# Changing a 68-residue minibinder against Mediator subunit 22

The starting design was a three-helix minibinder lying against a helical surface of its target, isoform Surf5A of Mediator of RNA polymerase II transcription subunit 22.

Target sequence: MATQRVLPQSKETLLQSYNKRLKDDIKSILENFTEIIKTAKIEDETQVSRPAQAEQDHYEMHVRAANIVRAGESLMKLVSDLKQFLILNDFPSVNDAISLQNQQLRSLQEECDKKLISLRDEIAIDLYELEEEYYSSRYK

Starting binder: GERERLKRSLIEILAPVFRRLYRRLLGGDDDDEEEVDALVRKAARLTAEAAPERGVSAELIELFSALA

Backbone model:
């Protein structure tokens, strides 16, 4: 919500875009990793009962791995963009301006940490529900 | 060659990261540690293989190390 504009609006909007990029990249890594593990856990059963599905599973795992690499590359670009943002906003008197902006950076880091925890919890709930459906189907 | 060394280095960095993710997201009380290690290392190998030769930079390796 942009209605709490204590900072210049252009800088607040940019920081919000960094936060969204961070959440999206972390979510991509977590989701793709989870799918790789889920697929790998059933791979031996699939190879025995459905060999053609096993080839699709191998392809899916490879695509998921590539998505993890892409998310890592996106995070590297985000870190670089964030560093440049800090430099550009720190070019006035270095020592005093750095102290003020370090507090803002710490607040952003804390917000990112909270969002990582929330995403982890959301994915854990989804995986728990999927695991219950999977084992219920397998044992029946 | 250099590509194989970077790939192996990336696998060794990714394995602990993925093991941590497994424990946080998927872990159960009765997990077989040998099976978990095999799954985690398979995911790390697949990810390292997806990082093309041009793209396995020192920065990518450092990023994943920081996540561990």
């Amino acid at each position: 919500m942009a209605t709490q504009r204590v900072l210049p609006q252009s800088k607040e909007t940019l920081l919000q875009s960094y936060n969204k990029r961070l959440k999206d990249d972390i979510k991509s890594i977590l989701e793709n990793f989870t799918e790789i593990i889920k697929t790998a856990k059933i791979e031996d059963e699939t190879q025995v009962s459905r060999p053609a599905q096993a080839e699709q599973d191998h392809y899916e795992m490879h695509v998921r791995a590539a998505n993890i690499v892409r998310a890592g590359e996106s995070l590297m670009k985000l870190v670089s963009d964030l560093k440049q943002f800090l430099i550009l906003n720190d070019f006035p008197s270095v020592n005093d301006a750095i102290s003020l902006q370090n507090q803002q950076l710490r607040s952003l880091q804390e917000e990112c940490d909270k969002k990582l925890i929330s995403l982890r919890d959301e994915i854990a709930i989804d995986l728990y529900e999927l695991e219950e459906e999977y084992y219920s189907s397998r044992y029946k | 060659g250099e590509r194989e060394r970077l790939k192996r280095s990336l696998i060794e960095i990714l394995a602990p990261v993925f093991r941590r993710l497994y424990r946080r997201l998927l872990g159960g009380d009765d997990d077989d540690e040998e099976e978990v290690d095999a799954l985690v290392r398979k995911a790390a190998r697949l990810t390292a293989e997806a990082a093309p030769e041009r793209g396995v930079s020192a920065e990518l390796i450092e990023l994943f190390s920081a996540l561990a």

On binder helix 1, F18, L21 and Y22 gathered around target F33. Helix 2 ran past target M61, A65 and V69, with salt bridges from K42 to target E43 and from R54 to target E73. Helix 3 laid L60 and L63 against the patch formed by target G72, L75 and M76.

All structures and binding outcomes here were predicted by a model, not measured. Each mutant was compared with the parent, meaning the best design up to that point.

## T47V/V56T

Computed binding went up with T47V/V56T, which became the parent. On helix 2, T47 had only grazed target A65, I68 and V69, whereas valine, with a methyl replacing the hydroxyl, settled against the first two. On helix 3, T56 reached target E73, where V56 had made no lasting contact. Each side chain plausibly suited its neighbours' polarity better, though neither was tested alone.

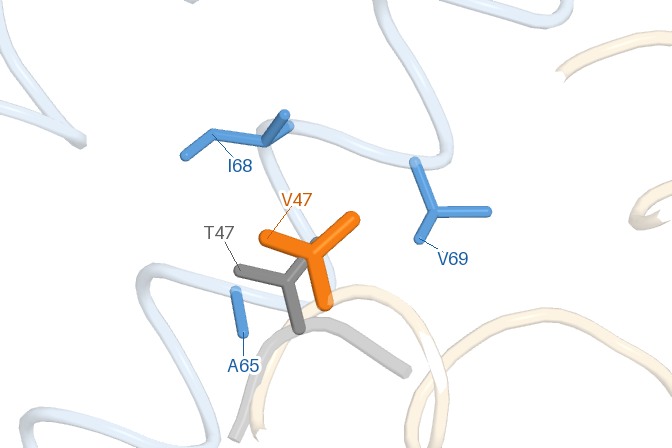
T47V beside target A65, I68 and V69, with the old side chain gray, the new one orange and target residues blue. In every panel, a dashed line is a polar contact in that particular model; a bond that most other predictions lack is treated as absent in the text.

## L46V/A51I

L46V/A51I lowered computed binding. On helix 2, V46 kept target M61 and added H62, while I51 skimmed target V69 just as alanine had. Elsewhere, L60 gained target E73, but A43, A50 and T56 lost target F33, A66 and E73, respectively. Two more beta-branched residues may have subtly disturbed how the helix sat.

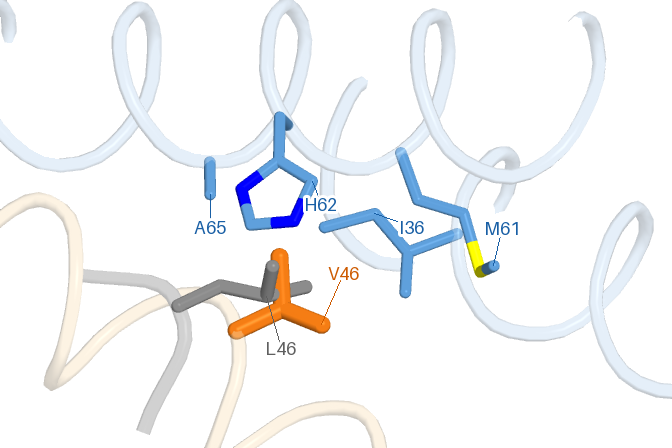
L46V with target I36, M61, H62 and A65.

## F18Y/L60V

With F18Y/L60V, computed binding fell sharply. In the parent, F18 lay against target F33 and L60 covered target V69 and G72. The mutant could not be placed reliably, so burying a hydroxyl and shortening the leucine are only possible explanations.

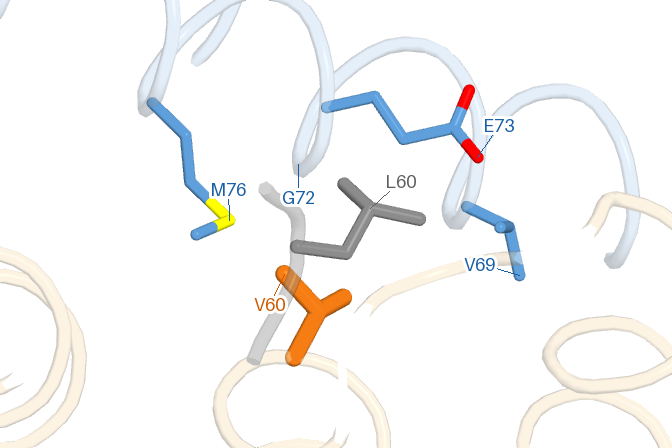
L60V with target V69, G72, E73 and M76.

## F18V/A51N

F18V/A51N sent computed binding far down, leaving no trustworthy model of the complex. Valine removed the ring that had met target F33, and asparagine put a polar amide at a position near the hydrophobic target V69. Either could have been costly.

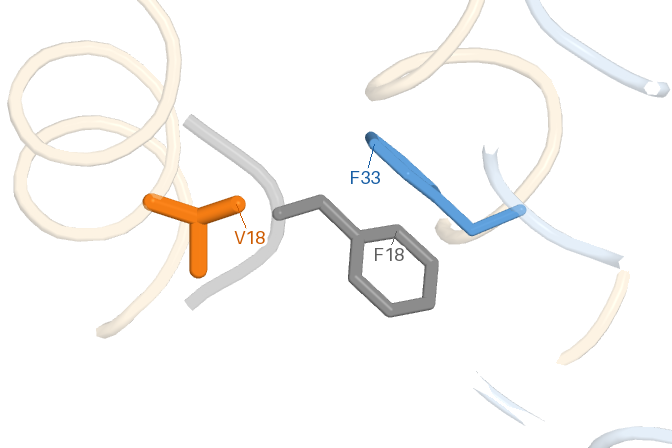
F18V near target F33, with the mutant laid onto the parent's pose.

## V47L/A50L

A large drop in computed binding followed V47L/A50L. Both helix 2 positions kept their partners among target A65, A66 and I68, but the binder moved. Y22 left target F33 and L60 left target G72, while L26 gained target T34. The leucines were probably too bulky for such a close approach between helices.

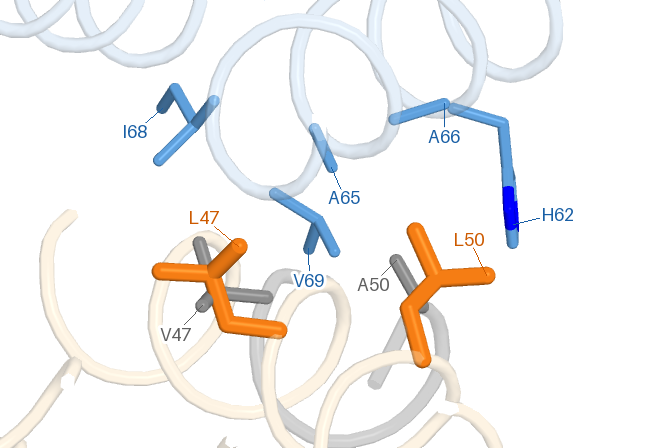
V47L and A50L near target A65, A66 and I68, with the parent laid onto the new pose.

## F18L/L67F

Computed binding went down steeply for F18L/L67F. L18 still touched target F33, and F67 on helix 3 reached target L75, where L67 had lacked a steady partner. The contacts do not explain the loss, although aromatic packing at binder position 18 may matter.

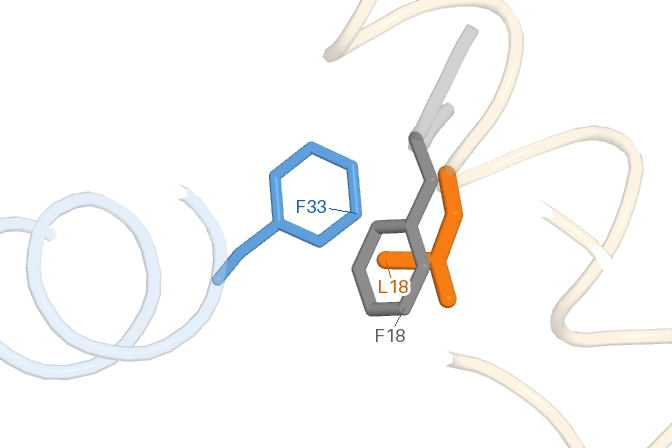
F18L beside target F33.

## L21M/L25Y

L21M/L25Y raised computed binding and was carried forward along with T47V/V56T. On helix 1, M21 kept leucine's contacts with target L30 and F33 and extended to I29. Y25 stayed on target L30, and neighbouring L26 picked up target T34. Long, flexible methionine may fit this hydrophobic patch better, but the broad tyrosine ring could also have contributed.

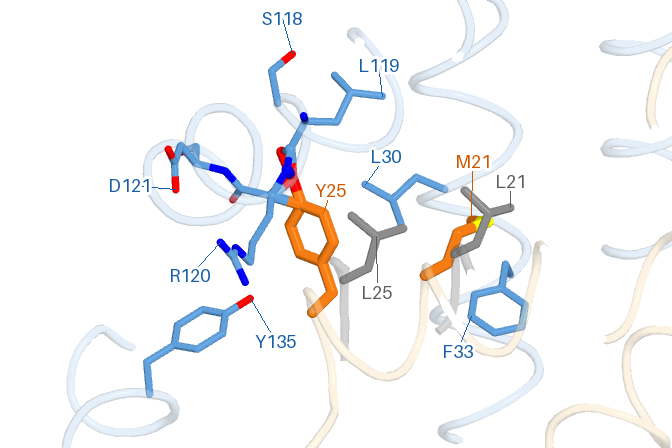
L21M and L25Y with target residues including L30 and F33.

## F18P/K42L

For F18P/K42L, computed binding dropped heavily, and no dependable placement emerged. Proline removed the ring facing target F33 and probably distorted helix 1. On helix 2, K42 had leaned on target M61 and paired with target E43, a salt bridge that leucine cannot make.

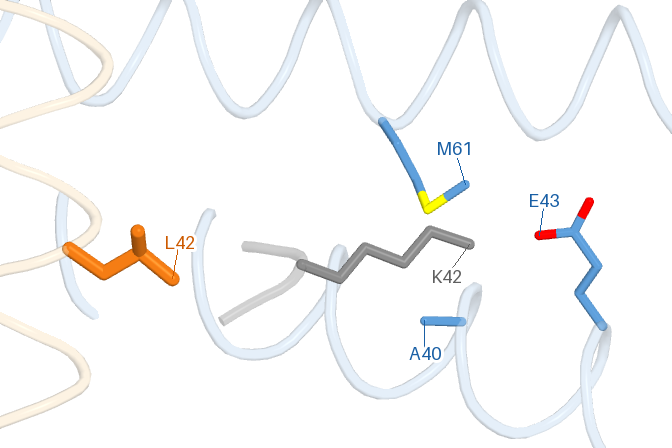
K42L near target A40, E43 and M61, with the mutant laid onto the parent's pose.

## L26T/L46F

L26T/L46F brought computed binding down. L26 on helix 1 had covered target F33, T34 and I37, but threonine only brushed the last of these as the binder shifted. F46 added target H58 and H62 to M61, which apparently did not make up for the lost packing.

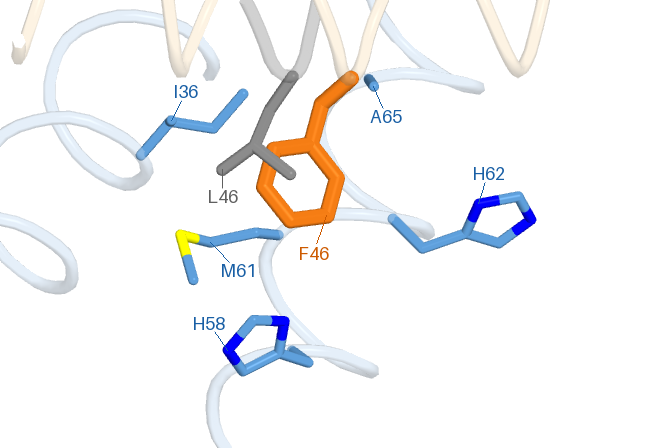
L46F among target I36, H58, M61, H62 and A65.

## V40M/A43L

Computed binding was far lower with V40M/A43L, and the binder's position became uncertain. In the parent's helix 2, V40 lightly touched target I37 and A43 sat directly against target F33. An alanine already in contact suggests little spare room, so crowding is a reasonable guess.

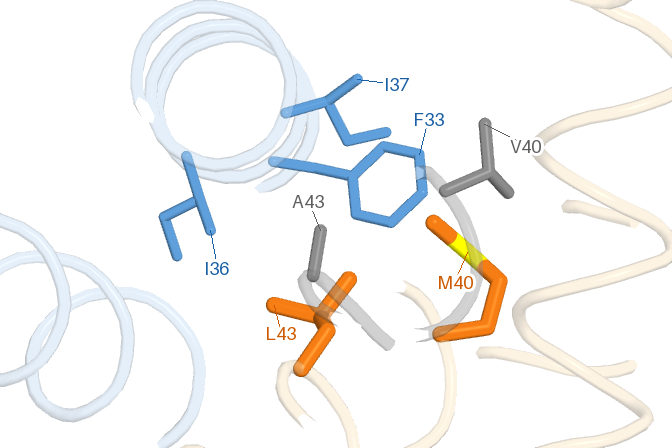
V40M and A43L facing target F33, I36 and I37.

## R20A/M21A

R20A/M21A cut computed binding severely and gave no convincing complex. R20 had no regular partner on the target, whereas M21 spanned target I29, L30 and F33. Losing that hydrophobic coverage seems the likelier cause, though an indirect role for the arginine remains possible.

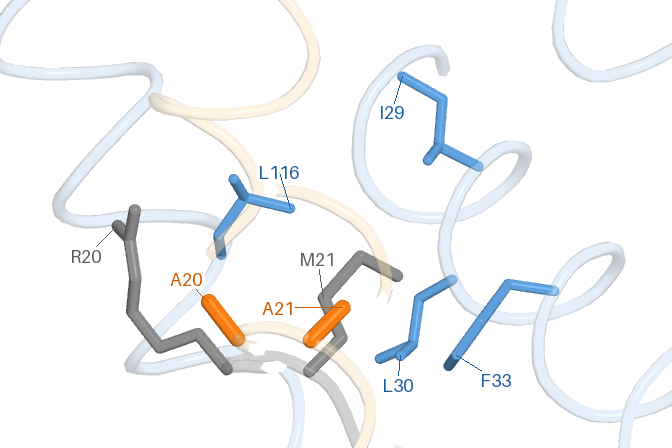
R20A and M21A near target I29, L30 and F33, with the mutant laid onto the parent's pose.

## M21T/L46K

With M21T/L46K, computed binding declined. The binder moved, and T21 held target F33 but no longer reached I29 or L30. K46 kept target M61 and formed a hydrogen bond to target H58. The smaller hydrophobic footprint of helix 1 may have outweighed that bond.

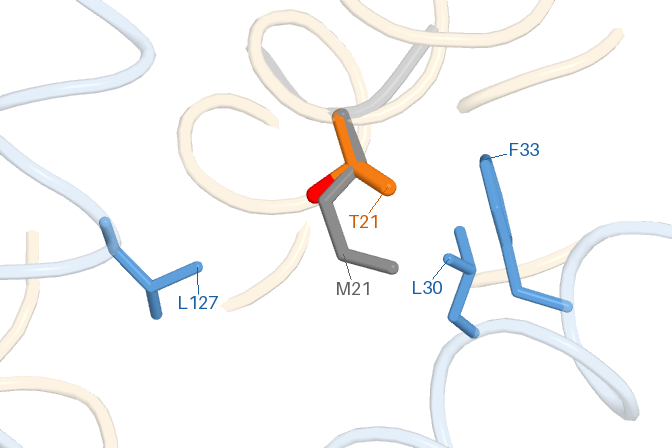
M21T near target L30 and F33, with the parent laid onto the new pose.

## F64I/L67I

F64I/L67I reduced computed binding. Neither helix 3 position touched the target consistently in parent or mutant, yet the binder shifted. T56 lost target E73 and L63 lost target G72, while L46 gained target H62. The effect may have passed through the binder's own packing.

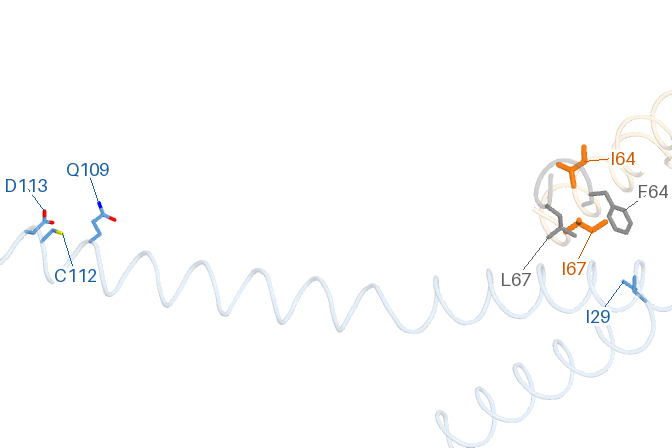
F64I and L67I with target I29, Q109, C112 and D113.

## R24I/T56W

Computed binding fell a long way with R24I/T56W. Position 24 on helix 1 made no stable target contact as either residue. W56 met target V69 instead of E73, and L60 lost target V69 and G72 as the binder moved. The bulky indole may have displaced that leucine.

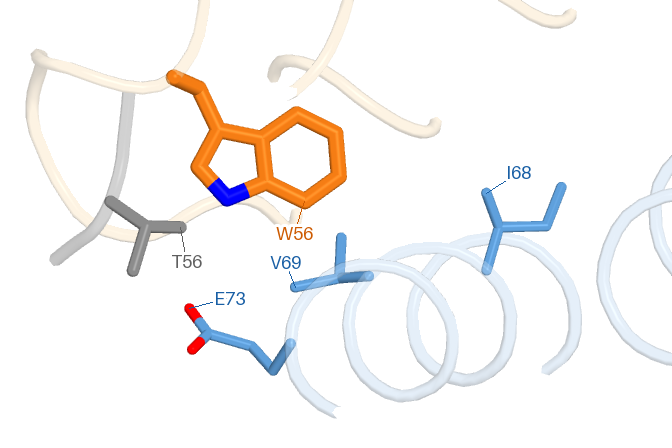
T56W near target I68, V69 and E73, with the parent laid onto the new pose.

## A51F/A66Q

The A51F/A66Q mutant had lower computed binding. F51 rested on target V69, which alanine had hardly reached, while binder position 66 stayed out of the interface. The binder repositioned: F64 gained target I68 and G72, L60 traded target V69 for E73, and T56 lost that glutamate. Making room for the ring perhaps cost more than the new contacts returned.

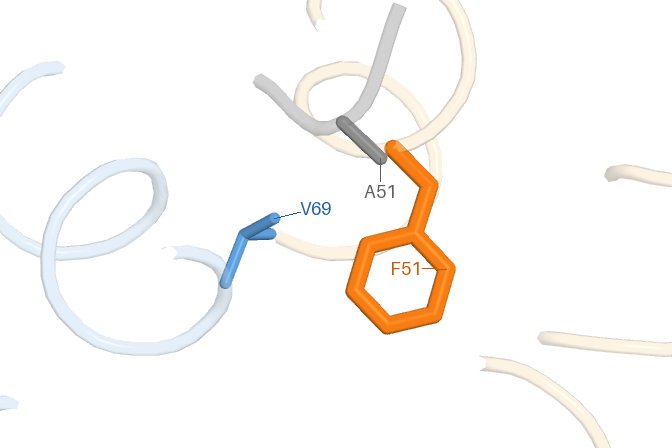
A51F beside target V69.

## L63D/L67M

L63D/L67M drove computed binding down sharply. L63 had lain across target G72, L75 and M76, but aspartate held none of them and the binder shifted. Position 67 lacked a steady contact either way. A short, charged side chain was probably a poor match for this nonpolar patch.

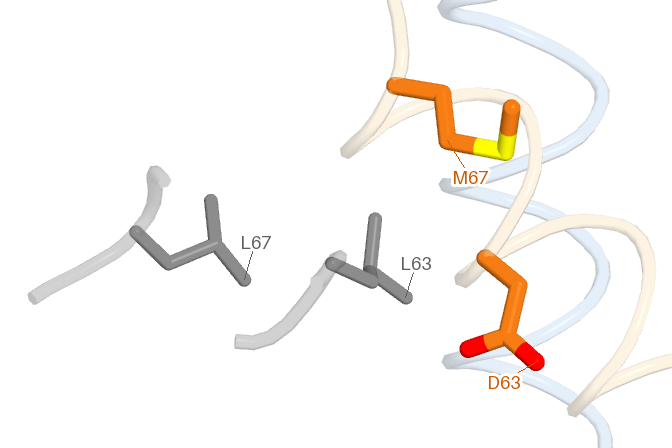
L63D and L67M, with the parent laid onto the new pose.

## A50S/L60A

A50S/L60A produced a large fall in computed binding. In an altered pose, S50 kept target A65 but lost A66. A60 gave up leucine's hold on target V69 and G72 and only grazed target M76. Added polarity at a tight spot and lost hydrophobic bulk could both have counted.

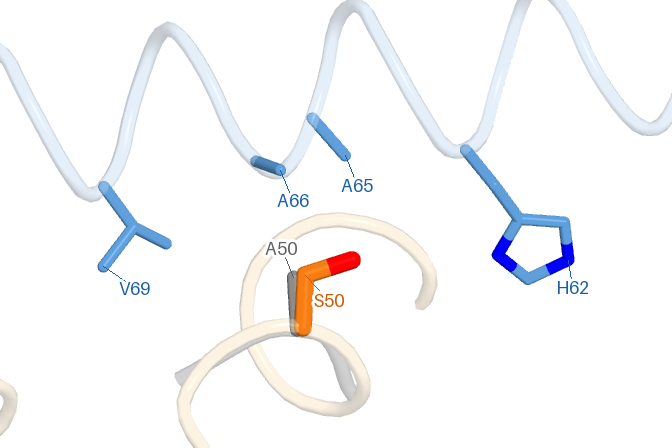
A50S with target H62, A65, A66 and V69.

## The final design: L21M/L25Y/T47V/V56T

The best design combined T47V/V56T with L21M/L25Y. Its computed binding was far above that of the start, and its interface was confidently predicted.

Final binder: GERERLKRSLIEILAPVFRRMYRRYLGGDDDDEEEVDALVRKAARLVAEAAPERGTSAELIELFSALA

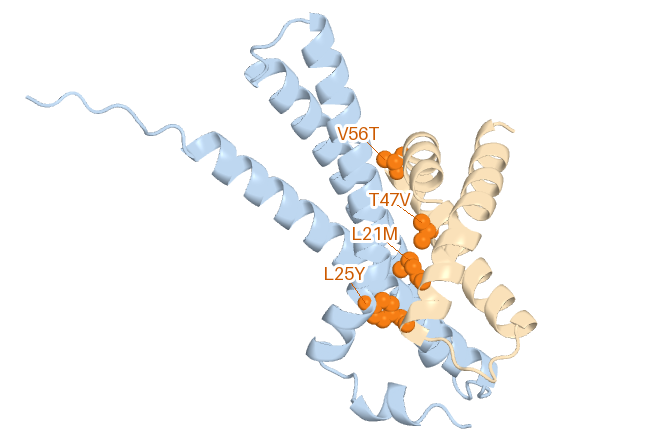
The final complex, with the target pale blue, the binder pale orange and side chains that differ from the start as orange spheres.

## What this target wants from a binder

Changes always came in pairs, so preferences at single positions are inferences. On helix 1, the predictions favor large hydrophobic or aromatic side chains over target I29, L30, F33 and I37, supplied by binder F18, M21, Y22, Y25 and L26. Every mutant that replaced F18 had much lower computed binding.

On helix 2, they favor small nonpolar residues where the chains run close: A43 against target F33, V47 and A50 around target A65, and A51 near target V69. L46 covered target M61, and no mutant replacing it improved on its parent. The final model also kept the salt bridges from K42 and R54 to target E43 and E73, and E53 hydrogen-bonded to target H62, though none was tested in isolation.

On helix 3, they favor compact T56 beside target E73 and leucines at 60 and 63 over target V69, G72, L75 and M76. They argue against trimming the large hydrophobic residues, putting charge on this last patch, or adding bulk at the tight positions, even when it brings a new contact.